# Side-chain changes in a nanobody directed at a DUF1857 family protein

The nanobody covers a largely hydrophobic surface on a DUF1857 family protein from Gammaproteobacteria. CDR1 and CDR2 lie against a helix bearing aromatic and small nonpolar side chains, while CDR3 reaches between that helix and neighboring strands. All structures and binding outcomes described here are computed, and none comes from an experiment.

Target sequence: MQFEHLVQVNDRTLVDLPVLDRLQLWEGLVCRAREPQYFVVGLERFEILVDDGDRLHRRLYLPGLVVEDEVVLKAPDSAHYSIKPSAEVAGGSLDMTIEEPEPGSLFVRFAYCTRYLQPLGDELPYDAFVKQAYIAMDVETIATIRDRFGASAASGS

Starting nanobody sequence: QLQLQESGPGLVKPSETLSLTCTVSGGSISARNNPWGWIRQPPGKGLEWIGHIFNSETTTYNPSLENRVTISVDTSKNQFSLKLSSVTAADTAVYYCARVAVYRIPGVGRNVRGQGTLVTVSS

The predicted pose of the binder on its target:
């Protein structure tokens, strides 16, 4: 399954919504990679196995499941996640790309490439569930970034 | 270990409301980013998605059923439910409740499904 979702970061029609600049948004995307506990629900613990500054190799511990991935950070533009396949993990990828068509008009494009473990004769019957969940999770990712990085902007006023 | 169990009447009369409950154990219904949903398999046919509820708030239903279906959550009992109104013989199926665990990590998800319960719509 391939799926793409564009999330508006700044919406000035919402007076109480914190406004982020590009560097605050980028720091939020880096935070998602380096401190996944604030973003990955159900995460029990994690390890950063390799950190070259722009490239991370991570191990994530979920209920009954261990996941390894590689994250490539291209500051201040994009984060690319490559999930290592294993016996219990099909693997896939996620790109998060900052788009700024006009100054202060910030968006993040989430692009998923998701494989399925072992179809028992047929394709997964839950594609609609997975897409719905990804849409909601992308919105929550951006909301978490606003809360953590937009609050410092609000406190600076 | 997460387990799901369907319960409810196995026989429903035409035009009445089919009502099923899914009891969740080994995990919380309130866990974020986990859609909780209902699917069914009519005799001799494939699986049909009925709908799901996300974060105990947002429901999405199969358009072919949306005028007759309600999915709701009782967090105090760690349960979620299906109501399908105005049933006909076409609604006879094995009904399953399900959780699709989506961990904000592509390619990582575990589908957990109950064992299913047959509901027959018969006069």
């Amino acid at each position: 399954m391939q799926f793409e979702h564009l999330v508006q970061v700044n919406d000035r029609t919402l007076v109480d919504l914190p406004v982020l600049d590009r560097l605050q948004l980028w720091e939020g995307l880096v935070c998602r990679a380096r401190e996944p506990q604030y973003f990955v629900v159900g995460l029990e613990r994690f390890e950063i196995l390799v950190d070259d500054g722009d490239r991370l190799h991570r191990r994530l511990y979920l209920p009954g499941l261990v996941v390894e991935d590689e994250v490539v950070l291209k500051a201040p533009d994009s984060a690319h996640y490559s999930i290592k396949p294993s016996a219990e993990v099909a693997g896939g990828s996620l790109d998060m790309t900052i788009e700024e068509p006009e100054p202060g008009s910030l968006f993040v494009r989430f692009a998923y490439c998701t494989r399925y473990l072992q179809p028992l004769g047929d394709e997964l019957p839950y594609d609609a569930f997975v897409k719905q969940a990804y849409i909601a999770m992308d919105v929550e990712t951006i909301a978490t970034i606003r809360d953590r990085f937009g609050a410092s902007a609000a406190s600076g006023s | 270990q997460l387990q799901l169990q369907e319960s409810g009447p196995g026989l429903v009369k035409p035009s009445e409301t089919l009502s099923l409950t899914c009891t969740v154990s080994g995990g919380s219904i309130s866990a974020r980013n986990n859609p909780w949903g209902w699917i069914r398999q009519p005799p001799g046919k494939g699986l049909e998605w009925i709908g799901h509820i996300f974060n105990s708030e947002t429901t999405t239903y199969n358009p072919s059923l949306e005028n007759r279906v309600t999915i709701s959550v009782d967090t105090s009992k760690n349960q979620f439910s299906l109501k399908l109104s105005s049933v006909t013989a076409a609604d006879t199926a094995v009904y399953y409740c399900a959780r699709v665990a989506v961990y904000r990590i592509p390619g990582v998800g575990r589908n957990v499904r109950g064992q299913g319960t047959l509901v027959t719509v018969s006069s």

Residues are numbered sequentially along each chain, without an antibody numbering scheme. Every change is in the nanobody, and each mutant is compared with the parent sequence, meaning the best design up to that point.

## Arginine in place of Gly37

Gly37, in CDR1, only grazes target Phe129. With arginine here, computed binding goes down, and glycine stays. The arginine cannot be placed reliably, but a long, charged side chain may be hard to accommodate beside this aromatic patch.

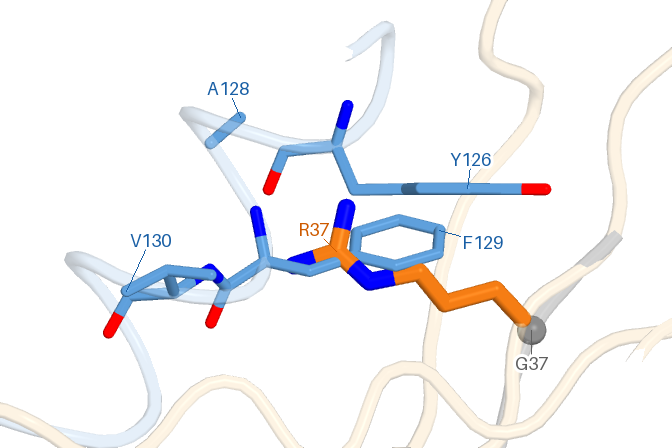
Arginine (orange) in place of Gly37 (gray), overlaid on the parent pose, with target Tyr126, Phe129 and Val130 in blue. Only one of the repeated predictions is pictured each time, with dashes for its possible hydrogen bonds; the text goes by what most predictions agree on, which may be fewer bonds.

## Phenylalanine in place of Gly107

Gly107, in CDR3, forms a backbone-to-backbone hydrogen bond with target Ala90. Phenylalanine leaves the modelled interaction about the same and is not adopted. Its ring meets target Leu62, Leu65, Val67, Ile83 and Val89, but the hydrogen bond disappears and nanobody Val108 loses its contacts. The gains and losses probably cancel.

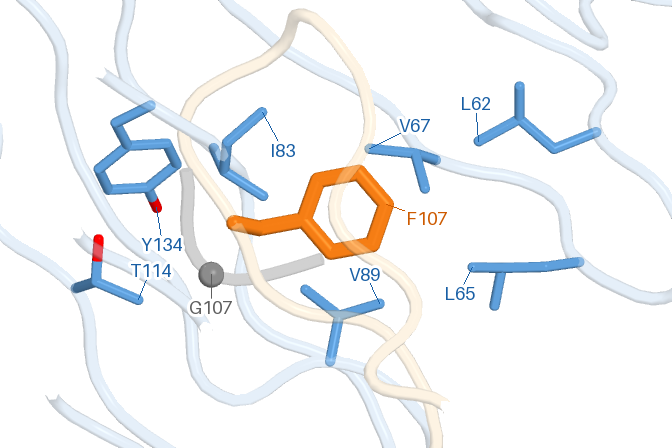
Phenylalanine in place of Gly107, with target Leu62, Leu65, Val67, Ile83 and Val89.

## Tyrosine in place of Val108, leucine in place of Arg110

In CDR3, Val108 rests on target Val67 and Val89, while Arg110 brushes target Gly64. Changing both is expected to reduce affinity, so the parent sequence stands. Neither new side chain has a dependable modelled position, which leaves the cause unresolved.

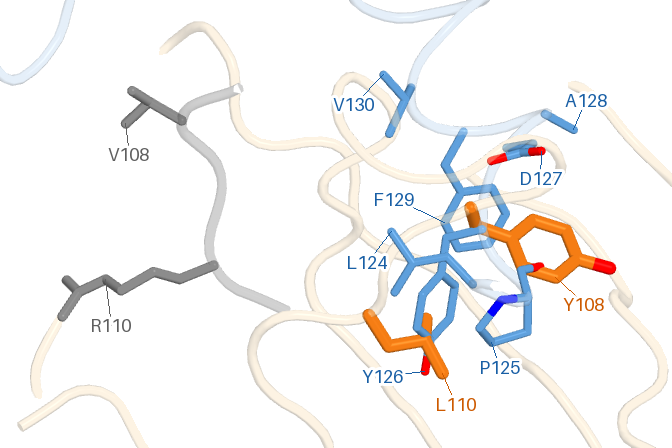
Tyrosine and leucine in place of Val108 and Arg110, overlaid on the parent pose, with target Leu124 through Val130.

## Proline in place of Val100, lysine in place of Arg104

Val100, in CDR3, contacts target Tyr126 and Phe129. Arg104, in the same loop, hydrogen-bonds to target Arg32 and the Phe39 backbone, lies against Phe39 and Met137, and forms a salt bridge with Glu140. Computed binding is essentially unchanged in this mutant, and neither change is kept. Lysine preserves the positive charge, but the pose is too uncertain to show which contacts survive.

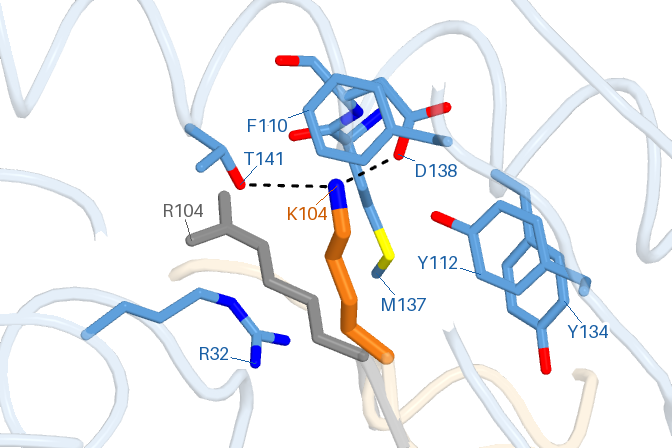
Lysine in place of Arg104, with target Arg32, Tyr134, Met137 and Asp138.

## Tyrosine in place of Asn33, tryptophan in place of Gly109

Asn33, in CDR1, touches target Met137, and Gly109, in CDR3, has no lasting target contact. With the two aromatic residues, the modelled interaction gets stronger, and this mutant becomes the parent sequence.

Tyr33 lies against target Ala136, Met137 and Glu140 and hydrogen-bonds to the glutamate. Trp109 reaches target Tyr116 and Val130, while the backbone of nanobody Gly107 switches its hydrogen bond from target Ala90 to Tyr134. Both rings plausibly help by burying more surface, although their contributions cannot be separated.

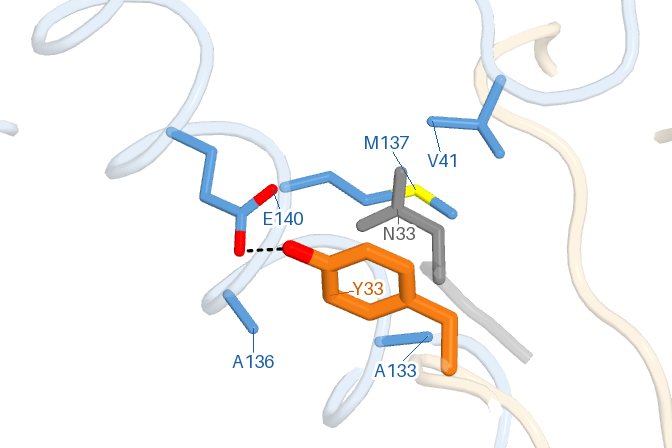
Tyrosine in place of Asn33, with target Ala136, Met137 and Glu140.

## Serine in place of Arg110

Arg110 makes only glancing contact with target Pro63 and Gly64. Computed binding goes down with serine, so arginine is retained. Serine has no persistent partner on the target, but losing such marginal contacts does not readily explain the decline.

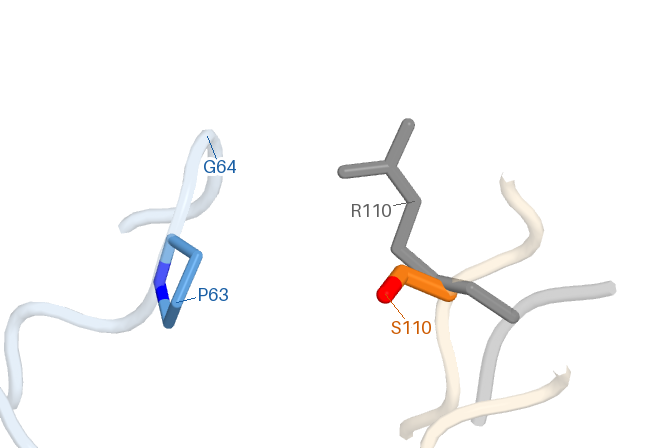
Serine in place of Arg110, with target Pro63 and Gly64.

## Methionine in place of Tyr103, aspartate in place of Val108, tyrosine in place of Trp109

In the parent CDR3, Tyr103 touches target Leu62, Val108 touches target Val89, and Trp109 touches target Tyr116 and Val130. The modelled interaction gets weaker with the three changes, and all are dropped. No trustworthy pose emerges. Smaller side chains at 103 and 109 could be responsible, as could a negative charge near target Glu88.

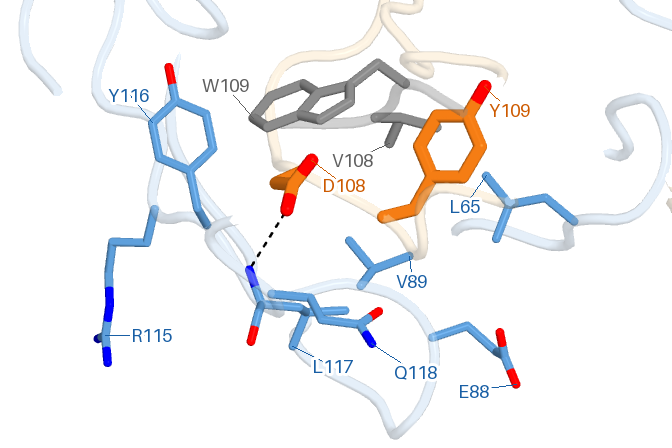
Aspartate and tyrosine in place of Val108 and Trp109, with target Leu65, Glu88, Val89 and Tyr116.

## Asparagine in place of Arg104

Arg104 still contacts target Arg32, Phe39 and Met137 and pairs with Glu140. Asparagine is expected to enhance affinity and is carried forward.

The salt bridge is gone, but the hydrogen bonds to target Arg32 and Phe39 remain. Asn104 adds another to the backbone of target Val41 and sits against Val40 and Met137. A compact polar group seems to suit this loop backbone well enough to outweigh the lost charge pair.

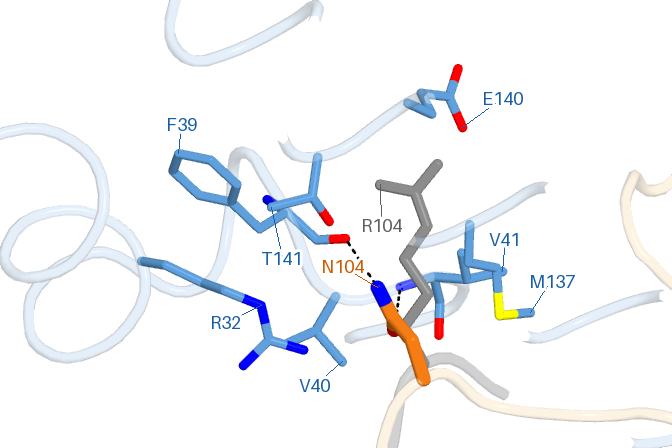
Asparagine in place of Arg104, with target Arg32, Phe39, Val40, Val41 and Met137.

## Tryptophan in place of Pro35

Pro35, in CDR1, rests against target Phe129 in the parent sequence. Computed binding goes up with tryptophan, which is kept. Trp35 spreads over target Phe129, Gln132 and Ala133 and hydrogen-bonds to Gln132. The indole offers both a broad nonpolar face and a hydrogen-bond donor, which probably more than offsets the contacts lost by nanobody Trp49, His52 and Phe54.

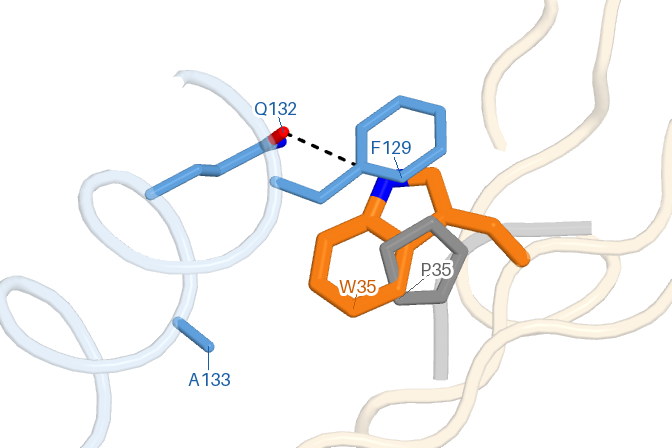
Tryptophan in place of Pro35, with target Phe129, Gln132 and Ala133.

## Phenylalanine in place of His52, glutamate in place of Asn111

His52, in CDR2, contacts target Phe129, while Asn111, in CDR3, touches and hydrogen-bonds to target Tyr126. Together the changes make the modelled interaction stronger, and both enter the parent sequence.

Phe52 meets target Tyr126 as well as Phe129, and Glu111 preserves the contacts of the asparagine. The gain could reflect better aromatic packing, a charged hydrogen-bond acceptor for the tyrosine, or both.

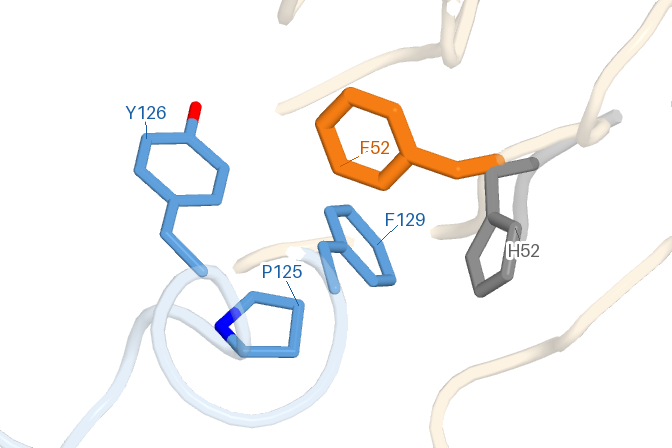
Phenylalanine in place of His52, with target Pro125, Tyr126 and Phe129.

## Tyrosine in place of Phe52, valine in place of Phe54

In CDR2, Phe52 lies against target Tyr126 and Phe129, and Phe54 against target Gln132. Predicted affinity holds about level, and both phenylalanines stay. Tyr52 adds contact with target Pro125 and a hydrogen bond to Tyr126, whereas the shorter Val54 no longer reliably reaches the target. One change may compensate for the other.

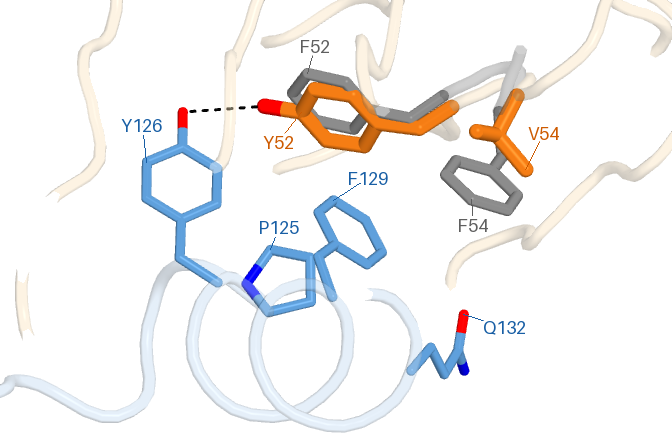
Tyrosine and valine in place of Phe52 and Phe54, with target Pro125, Tyr126, Phe129 and Gln132.

## Asparagine in place of Tyr33, serine in place of Asn104, lysine in place of Val108

Tyr33 contacts target Val41, Ala133, Ala136, Met137 and Glu140. Asn104 hydrogen-bonds to target Arg32, Phe39 and Val41, and Val108 touches target Val67 and Val89. With all three replaced, computed binding goes up, giving a new parent sequence.

Lys108 forms a salt bridge and a hydrogen bond with target Glu88 while lying along Leu65 and Val89. Ser104 keeps contact with target Val40 and the bond to the Val41 backbone, and the restored Asn33 touches only target Met137. Because these two positions lose contacts, lysine is the likeliest source of the gain, though no mutant isolates it.

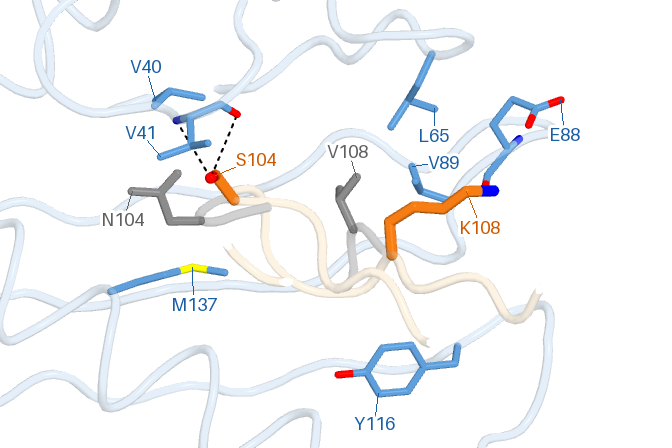
Serine and lysine in place of Asn104 and Val108, with target Val40, Val41, Leu65, Glu88 and Val89.

## Isoleucine in place of Val102, asparagine in place of Gly107

Val102, in CDR3, sits among target Val130, Ala133, Tyr134 and Met137, and the Gly107 backbone hydrogen-bonds to target Tyr134. This pair of changes is expected to reduce affinity and is discarded. Ile102 adds target Phe129, and Asn107 adds target Thr114 and Tyr116, but nanobody Ile105 loses target Leu62. The extra bulk may shift a loop that already fits closely.

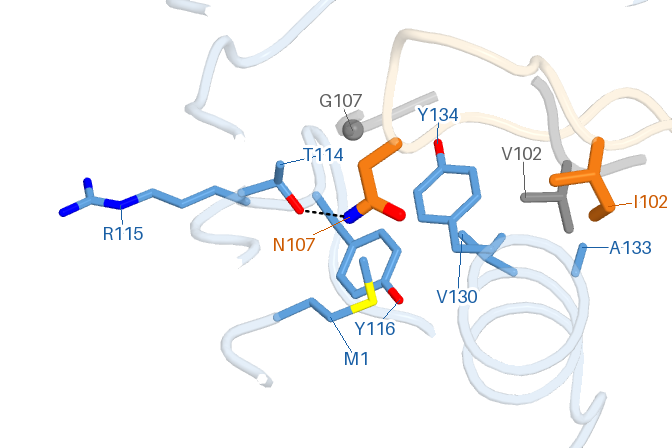
Isoleucine and asparagine in place of Val102 and Gly107, with target Thr114, Tyr116, Val130, Ala133 and Tyr134.

## Asparagine in place of Gly107

Here Gly107, with its backbone bond to target Tyr134, is changed alone. The modelled interaction gets weaker, so glycine remains.

Asn107 keeps that bond, hydrogen-bonds to target Thr114 and touches Ile83 and Gly92. However, nanobody Lys108 loses its salt bridge with target Glu88 and its contact with Val89. Phenylalanine is tolerated at 107 in the starting sequence, so size alone is an incomplete explanation. Burying a polar amide and disturbing the adjacent lysine are plausible costs.

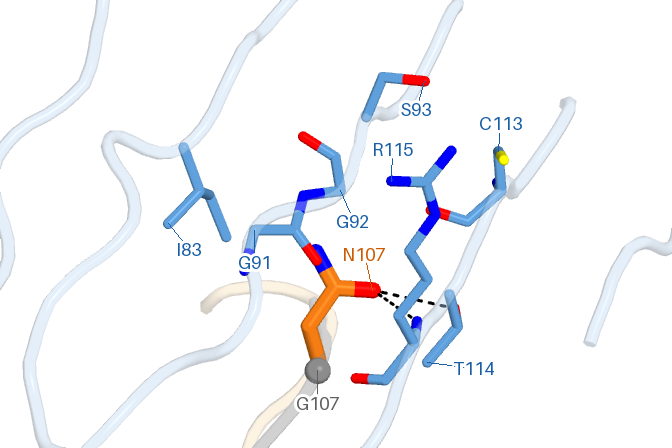
Asparagine in place of Gly107, with target Ile83, Gly92 and Thr114.

## Phenylalanine in place of Thr60, asparagine in place of Gly107

Thr60, in CDR2, has no consistent target contact, while Gly107 bonds to target Tyr134. Computed binding goes down, and the parent sequence is unchanged. Phe60 reaches target Pro125, Ala128 and Phe129, and Asn107 hydrogen-bonds to target Thr114 and the Arg115 backbone. These added contacts do not account for the decline, but asparagine is the likelier cause because it is unfavorable alone.

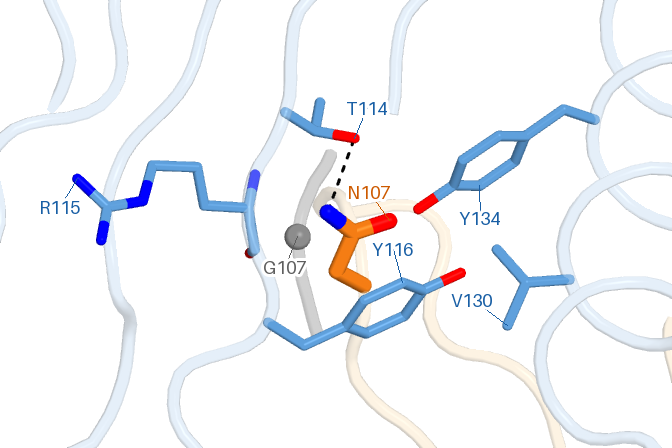
Asparagine in place of Gly107, with target Thr114, Arg115, Tyr116 and Tyr134.

## The combined changes and what the target favors

The best design has tryptophan in place of Pro35, phenylalanine in place of His52, serine in place of Arg104, lysine in place of Val108, tryptophan in place of Gly109 and glutamate in place of Asn111. Its modelled interaction is far stronger than that of the starting nanobody, and its interface is predicted with confidence.

Final sequence: QLQLQESGPGLVKPSETLSLTCTVSGGSISARNNWWGWIRQPPGKGLEWIGFIFNSETTTYNPSLENRVTISVDTSKNQFSLKLSSVTAADTAVYYCARVAVYSIPGKWREVRGQGTLVTVSS

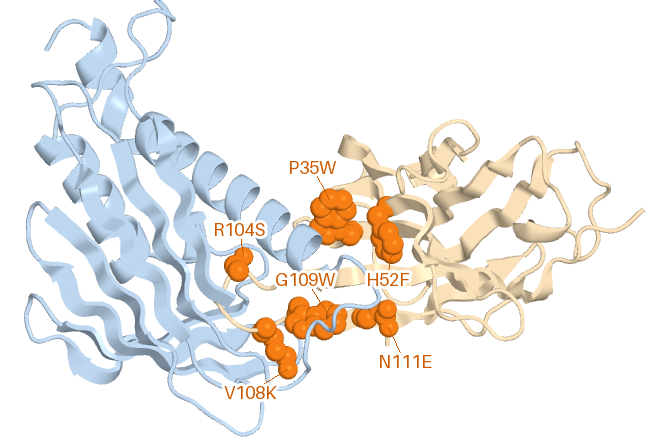
The final complex, with the target in pale blue, the nanobody in pale orange and side chains that differ from the start as orange spheres.

The predictions favor aromatic side chains at nanobody positions 35, 52 and 109, covering the target helix from Tyr126 to Gln132 and the loop from Tyr116 to Leu120. Nanobody Val102, Ile105 and Pro106 supply the nonpolar center of the CDR3 interface. Around it, the favored design pairs a short polar residue at 104 with the backbone of target Val41, Lys108 with target Glu88, Glu111 with target Tyr126, and its own Arg32 with target Glu140. Only tryptophan at 35 and asparagine at 104 raise computed binding as single changes; the other gains come in combinations.

The predictions argue against arginine at nanobody position 37, serine at 110 and asparagine at 107, and less directly against tyrosine or aspartate at 108. They also favor judging each new contact against what it displaces, since several mutants add contacts without improving predicted affinity.